Scientist: The target is a TnsA endonuclease N-terminal domain-containing protein from unclassified Candidatus Rokubacteria: MPKKRPGQQGVEAIQFAHGTESEFARLLTFYGVPWQYEPTTFPLDWDDQGRVIEAFTPDFYLPDQDLYIELTTKEQRLITAKHRKIRKAQALHPDLKIRLLSRKDCLALARKFGWRKGTTDNPRE

The starting antibody Fv, with heavy (HC) and light (LC) chains each numbered sequentially, is: VH: EVQLVQSGAEVKKPGSSVKVSCKASGYTFTDYAIHWVRQAPGQGLEWIGYILPYSGNPKYAQKFQGRVTLTSDKSTSTAYMELSSLRSEDTAVYYCARGDFITETLDVWGQGTTVTVSS VL: DIQMTQSPSSLSASVGDRVTITCRASEHILFLLSWYQQKPGKVPKLLIYNAIFLHEGVPSRFSGSGSGTDFTLTISSLQPEDVATYYCQHDLNTPYTFGQGTRLEIK

Folding the sequences together gives this model.
Amino acid sequence: MPKKRPGQQGVEAIQFAHGTESEFARLLTFYGVPWQYEPTTFPLDWDDQGRVIEAFTPDFYLPDQDLYIELTTKEQRLITAKHRKIRKAQALHPDLKIRLLSRKDCLALARKFGWRKGTTDNPRE
Amino acid sequence: EVQLVQSGAEVKKPGSSVKVSCKASGYTFTDYAIHWVRQAPGQGLEWIGYILPYSGNPKYAQKFQGRVTLTSDKSTSTAYMELSSLRSEDTAVYYCARGDFITETLDVWGQGTTVTVSS
Amino acid sequence: DIQMTQSPSSLSASVGDRVTITCRASEHILFLLSWYQQKPGKVPKLLIYNAIFLHEGVPSRFSGSGSGTDFTLTISSLQPEDVATYYCQHDLNTPYTFGQGTRLEIK
């Protein structure tokens, strides 16, 4: 799992959690879309001593679009859990825009943008 | 089954207000946004705004800022659009639609509410 | 505000034809575009989300393409039930404006 690194966005050797994140980052870079990896953690809930007990860190922030993107590598149940966190984050931050994108959708978008993994033909389905 | 059912047609005089209801069923009301879109006779679709029922936070297109109020009632799973200072150009069909937080798309639409503004 | 311009405003085509409708955004909107179909007398219906993905139950003859500012809706083989007005919409930031619509008819 990648470490959260506030204030170290774009530092060399970013450790992405999944290959889909690195592919999405390469896609954004190829098309000249500025991005930051996990730049902001949104506290969602606190205990009675004010300590954060639930938080949400979207995978990417696109500063030109003022948009957060969260990638998922799991099926519907995890999408539902992330949807709940997004709801809480938006309730606390009314102008916050977050998009949730599945791995399948991310790979399909990468293909449509013309990104290829350095081969002319990948035998993927 | 996911449904959005809107209140019935309204005939209004210029300068008055209208409040259209949109009752949701078949899903968890606070999990999605409710958008409002209108369509004047023979014209295209025009986005008015949305409300997030979970928090009660609305957003409006600038054109409607100050004249439209979007609200919701979690206990009845109902969203409301109130449009004030009505003019003849507000004559339209008003739709509510469910907005998916993941895709931000309008995947379920109400049947529409015709509002006619005439003197 | 981001303006969405559709082309053409209307067209007629024969059953079986390949039909292409375009949508241009006034600003770069990534892939944040959806397509809607509104048949005469009916409410709008979602066809395509995130520029390229078919919504559940949408026939495979529909497809979406493009990114950035230029987007296309294609019907690979026009059917009689595809008579409708088609709208694009962006959702990058509010207001989530629609294109002016493209009316499609059968010759």

Colleague: All structures and binding effects here are computed, and would need experiments to confirm them.

Scientist: LC Asn50 grazes target Leu101 and Leu109, LC Ile52 rests on Leu109 and Lys112, and LC Phe53 covers Asp105, Ala108 and Leu109. What would you anticipate from LC N50D, I52L and F53Y?

Colleague: A steep predicted decline, with no reliable pose. The new carboxylate might repel target Asp105, but the mutations' effects can't be separated.

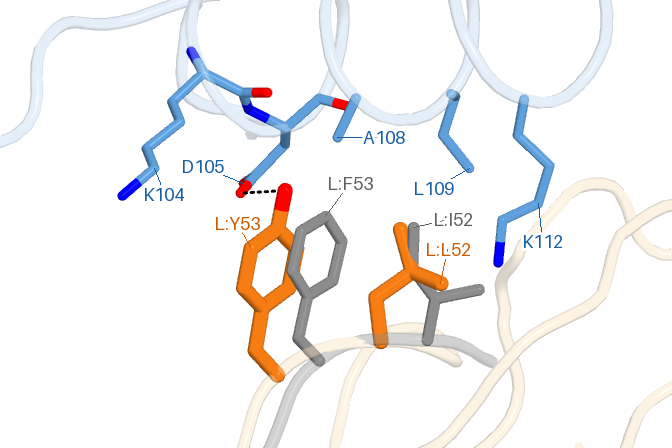
LC F53Y and I52L by target Asp105, Leu109 and Lys112, with old side chains gray, new ones orange and target residues blue. The close-ups each come from a single predicted structure, whose polar contacts are dashed; the description keeps to bonds found in a majority of the models.

Scientist: LC Leu30 contacts target Val33 and Gln65, while LC Asn50 grazes Leu101 and LC Tyr96 grazes Lys97. Are LC L30P, N50A and Y96F an upgrade?

Colleague: No, a predicted downgrade. LC Pro30 keeps only target Gln65, LC Ala50 disengages, and LC Phe96 brushes Arg99. Lost hydrophobic packing may outweigh hydrogen bonds gained elsewhere.

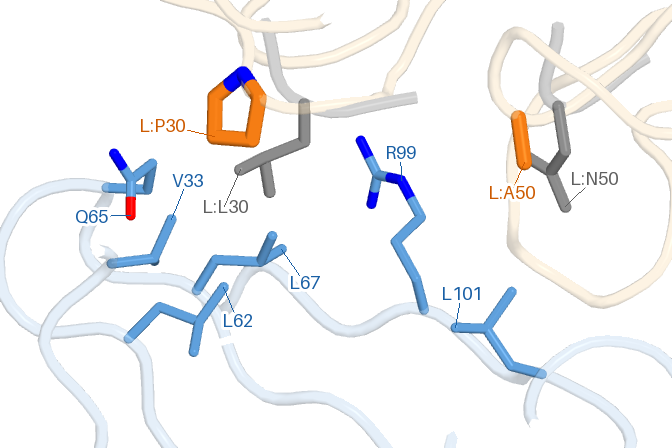
LC L30P and N50A by target Val33, Gln65 and Leu101.

Scientist: HC Ile102 meets target Leu100, LC Phe31 covers Leu101 and Leu109, and LC Leu32 skims Leu67 and Arg99. Would HC I102L with LC F31V and L32F be preferred?

Colleague: No, predicted binding is similar, so the start stays. HC Leu102 keeps target Leu100, LC Val31 keeps only Leu109, and LC Phe32 packs against Ile69 and Arg99. Gains and losses plausibly cancel.

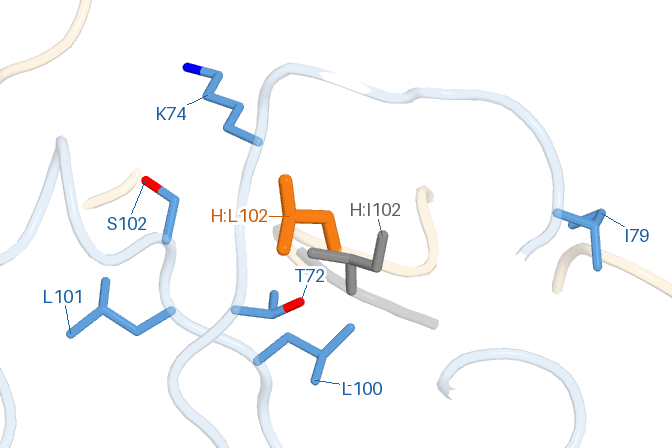
HC I102L by target Ile79 and Leu100.

Scientist: HC Phe101 lies against target His83, Arg87 and Gln90, and LC Leu30 and Leu92 share target Gln65. Does HC F101W with LC L30F and L92Y cost us anything?

Colleague: Yes, predicted binding falls sharply, and no dependable pose emerges. The bulkier rings may crowd the interface.

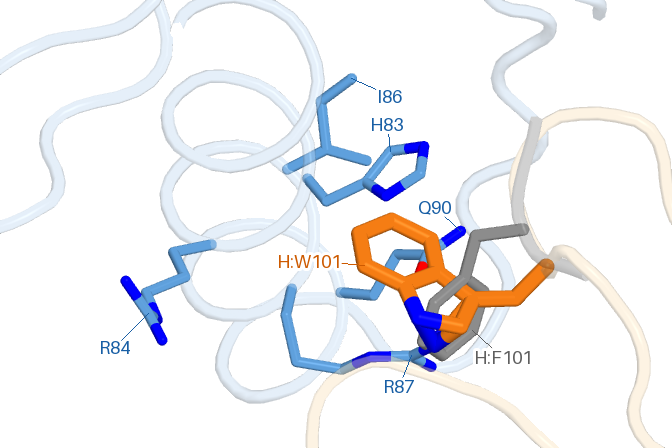
HC F101W by target His83, Arg87 and Gln90.

Scientist: What would you expect from HC I102V, at the target Leu100 contact, plus LC L32Q and I52Q? LC Leu32 skims target Leu67, and LC Ile52 rests on Leu109 and Lys112.

Colleague: A large computed decline, without a trustworthy pose. Polar glutamines may be poor partners for those target leucines.

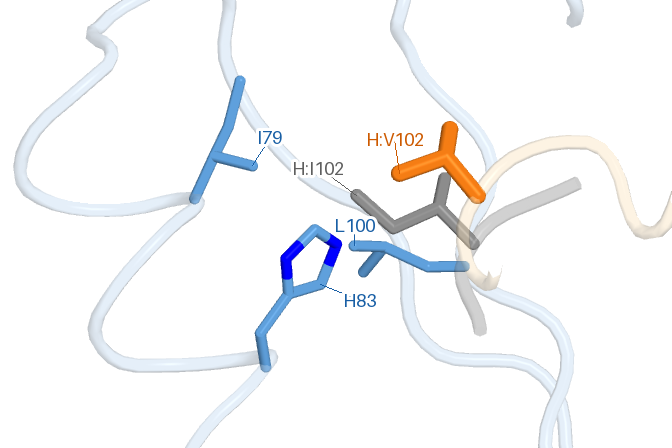
HC I102V by target Ile79, His83 and Leu100.

Scientist: Is HC I102M with LC L30Y and I52E an upgrade? The existing residues' contacts include target Leu100, Val33 and Lys112, respectively.

Colleague: No, a severe predicted downgrade, with no convincing pose. Glutamate could in principle pair with target Lys112, but probably suits nearby Leu109 poorly.

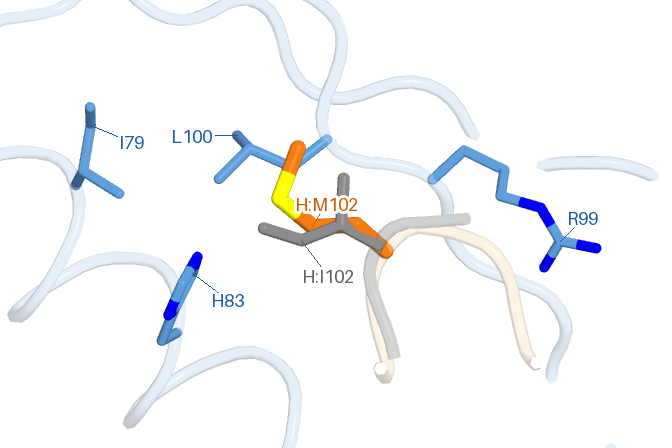
HC I102M by target Ile79, Arg99 and Leu100.

Scientist: HC Thr103 has no stable contact, and LC Asp91 forms a salt bridge with target Arg99. Would HC T103S with LC D91N be preferred?

Colleague: Yes, it is predicted to bind better and becomes the best design so far. HC Ser103 brushes target Arg99, and LC Asn91 makes a backbone hydrogen bond to it. That arginine apparently doesn't need a charged partner here, though either mutation could drive the gain.

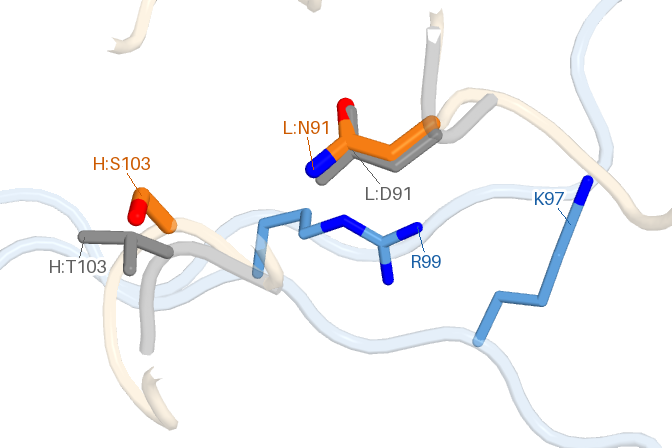
LC D91N and HC T103S by target Lys97 and Arg99.

Scientist: HC Phe101 now packs against target His83, Ile86 and Arg87, while HC Asp31 grazes Arg87 and LC Tyr49 grazes Asp105. Do HC D31P and F101Y with LC Y49L cost anything?

Colleague: Yes, modelled binding drops. HC Pro31 still grazes target Arg87, but HC Tyr101 only skims His83 and Arg87, and LC Leu49 loses touch. The added hydroxyl may unseat the ring from this helix.

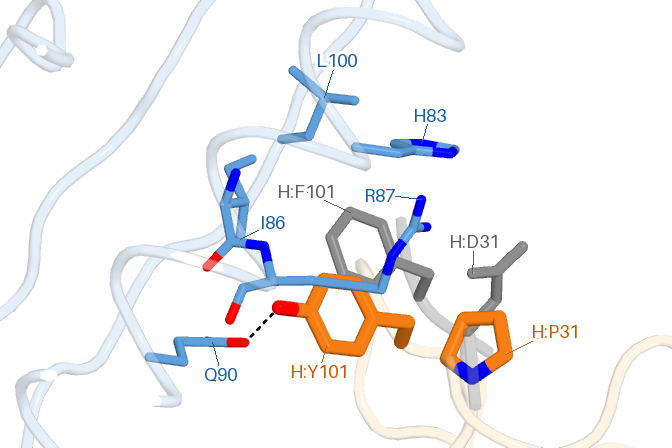
HC F101Y and D31P by target His83, Ile86 and Arg87.

Scientist: HC Asn57 lightly touches target Pro94, as LC Leu32 does Leu67 and Arg99. What do you anticipate from HC N57H with LC L32R?

Colleague: A large predicted decline. The pose shifts, neither new residue holds a contact, and HC Tyr54 leaves target Lys88 and Ala91. Repulsion between LC Arg32 and target Arg99 could contribute.

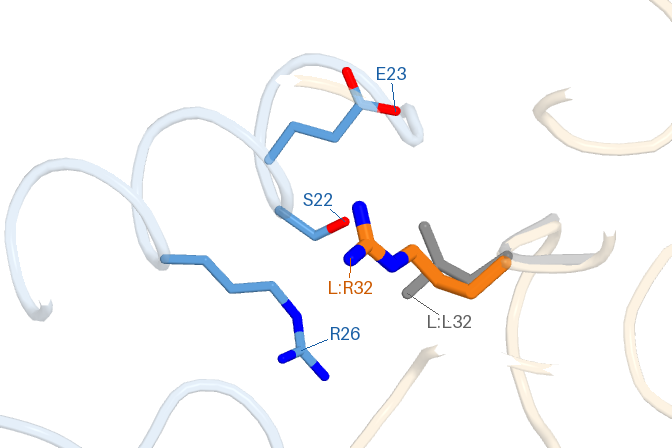
LC L32R by target Ser22, Glu23 and Arg26, with the old binder laid onto the new pose.

Scientist: HC Leu52 grazes target Gln90, HC Ile102 meets Leu100, and LC Phe53 covers Asp105, Ala108 and Leu109. Are HC L52R and I102S with LC F53L an upgrade?

Colleague: Yes, a predicted upgrade, and they carry forward. HC Arg52 packs against target Gln90 and hydrogen-bonds to it. HC Ser102 still packs against target Leu100, adding a backbone-to-backbone hydrogen bond, while LC Leu53 keeps only Asp105. The small serine may let the backbones approach.

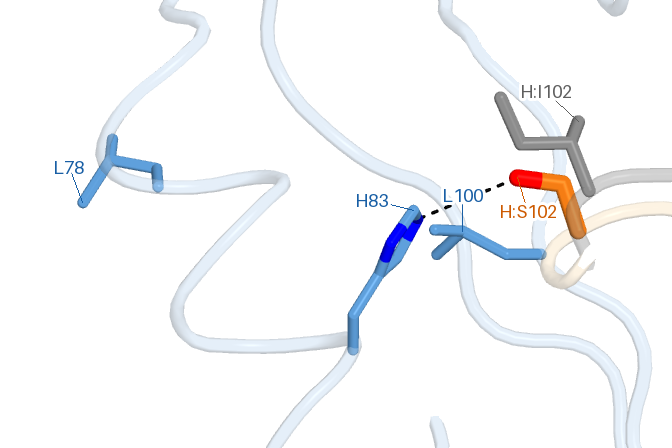
HC I102S by target Leu78, His83 and Leu100.

Scientist: HC Asp31 now forms a salt bridge with target Arg87, HC Tyr32 has no stable contact, and LC Asn93 hydrogen-bonds to target Lys97. Would HC D31G and Y32N with LC N93S be preferred?

Colleague: Yes, computed binding improves, making this the best design so far. HC Gly31 and LC Ser93 merely brush those partners, and HC Asn32 stays unengaged. HC Tyr54 regains target Lys88, but the contacts don't fully explain the gain.

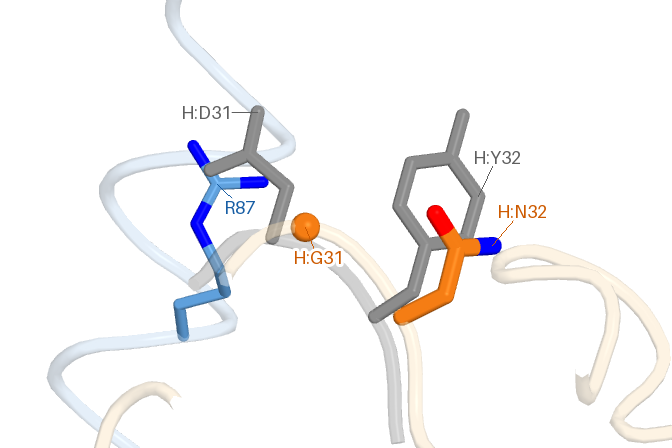
HC D31G and Y32N by target Arg87.

Scientist: HC Thr30 grazes target Arg87, LC Asn50 grazes Leu101 and Leu109, and LC Ile52 rests on Leu109 and Lys112. Is there a cost to HC T30G with LC N50R and I52V?

Colleague: Yes, predicted binding weakens, although LC Arg50 gains a salt bridge to target Asp105 and a hydrogen bond to Leu100's backbone. LC Val52 trades target Leu109 for Phe113, and LC Phe31 loses Leu101. Disturbed packing may outweigh the polar gains.

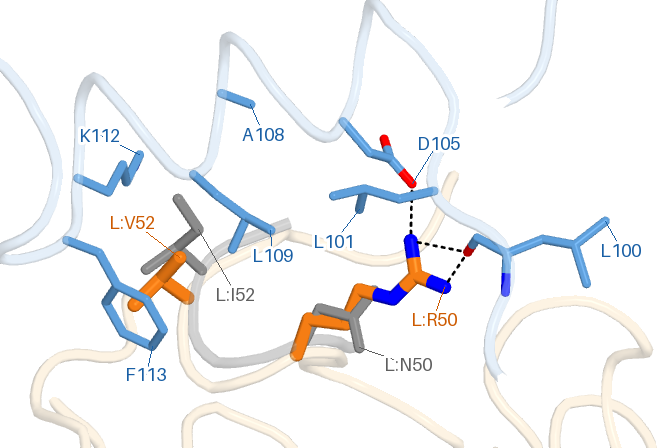
LC I52V and N50R by target Leu100, Asp105, Leu109 and Phe113.

Scientist: LC Leu53 contacts target Asp105, and LC Ser93 brushes Lys97. What would you expect from the reversions LC L53F and S93N?

Colleague: Essentially no predicted change, so they aren't kept. LC Phe53 recovers target Ala108 and Leu109, and LC Asn93 its hydrogen bond to Lys97, but LC Tyr49 loses one to Asp105, perhaps offsetting them.

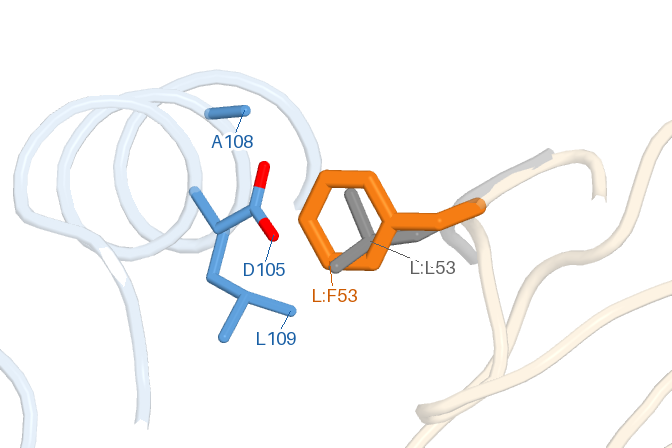
LC L53F by target Asp105, Ala108 and Leu109.

Scientist: HC Ser55 meets target Ala91, and LC Phe31 covers Phe24, Leu101 and Leu109. LC Leu92 contacts target Gln65 and makes a backbone hydrogen bond to Lys97. Is HC S55K with LC F31N and L92F an upgrade?

Colleague: No, a major predicted downgrade, with no reliable pose. Among other possible causes, asparagine is a poor match for that hydrophobic patch.

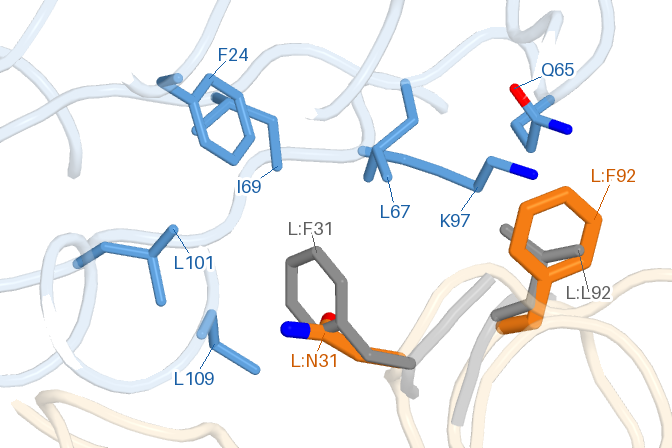
LC L92F and F31N by target Phe24, Gln65 and Leu101, with the variant laid onto the earlier pose.

Scientist: LC Leu30 meets target Val33, LC Leu92 holds Gln65 and Lys97, and LC Ser93 brushes Lys97. Would LC L30M, L92W and S93Q be preferred?

Colleague: No, the best design so far is predicted to bind much better. LC Met30 moves to target Leu28, LC Trp92 covers Val33, Leu62 and Gln65, and LC Gln93 skims Gln65. HC Arg52 and Tyr54 lose packing, suggesting the added bulk tilts the antibody.

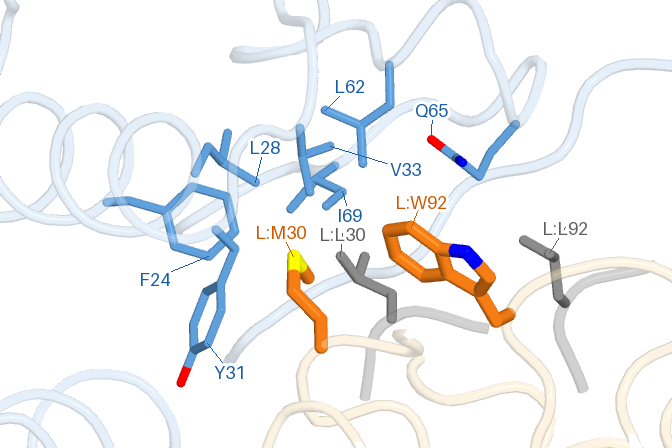
LC L92W and L30M by target Leu28, Val33, Leu62 and Gln65.

Scientist: HC Thr30 grazes target Arg87, HC Arg52 meets Gln90, and LC Leu92 holds Gln65 and Lys97. Do HC T30S and R52W with LC L92F cost anything?

Colleague: Yes, the predicted loss is large. HC Ser30 disengages, HC Trp52 keeps target Gln90, and LC Phe92 gains Val33 but loses the Lys97 bond. HC Tyr54 leaves target Arg87 and Lys88, so a ring at LC 92 may again disturb distant contacts.

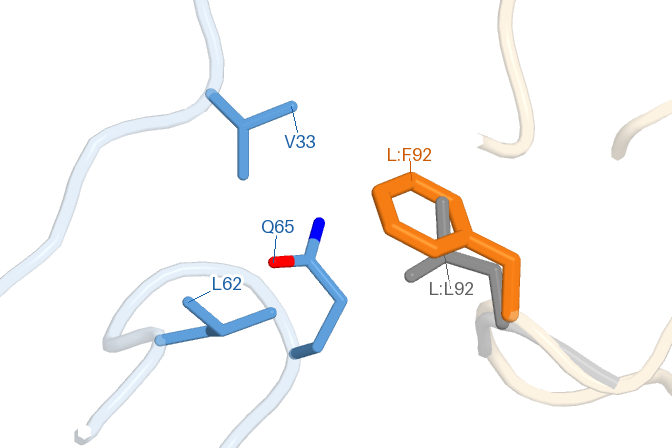
LC L92F by target Val33, Leu62 and Gln65, with the old binder laid onto the new pose.

Scientist: Which design is best overall?

Colleague: The one with HC D31G, Y32N, L52R, I102S and T103S plus LC F53L, D91N and N93S. It has a confident pose and is predicted to bind far better than the start: VH: EVQLVQSGAEVKKPGSSVKVSCKASGYTFTGNAIHWVRQAPGQGLEWIGYIRPYSGNPKYAQKFQGRVTLTSDKSTSTAYMELSSLRSEDTAVYYCARGDFSSETLDVWGQGTTVTVSS VL: DIQMTQSPSSLSASVGDRVTITCRASEHILFLLSWYQQKPGKVPKLLIYNAILLHEGVPSRFSGSGSGTDFTLTISSLQPEDVATYYCQHNLSTPYTFGQGTRLEIK

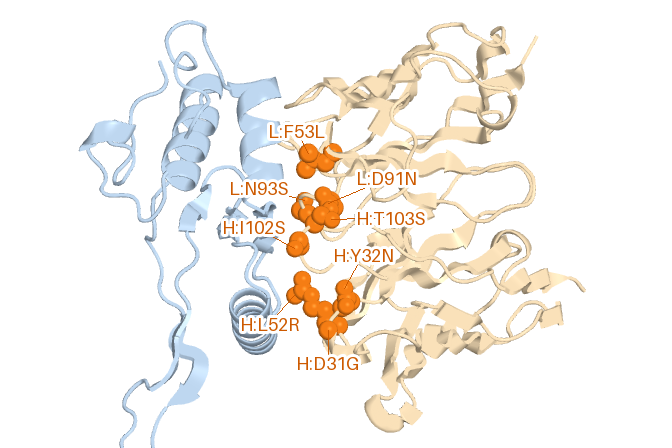
The final complex, with the target pale blue, the binder pale orange and mutated side chains as orange spheres.

Scientist: What does this target want from a binder?

Colleague: The predictions favor aromatic HC Tyr54 and Phe101 against the target helix around Arg87, and hydrophobic LC Phe31 and Ile52 around target Leu109. They also favor small polar HC Ser102 and LC Asn91, making backbone hydrogen bonds along the target's Arg99–Leu100 strand. HC Arg52 meets target Gln90, HC Lys59 pairs with Asp95, and LC Leu30 and Leu92 provide aliphatic packing against target Val33 and Gln65.

They disfavor aromatics at LC 92, polar residues at LC 32, larger rings at HC 101, and replacing LC Leu30 or Ile52. Because the mutations come in groups, each preference remains an inference.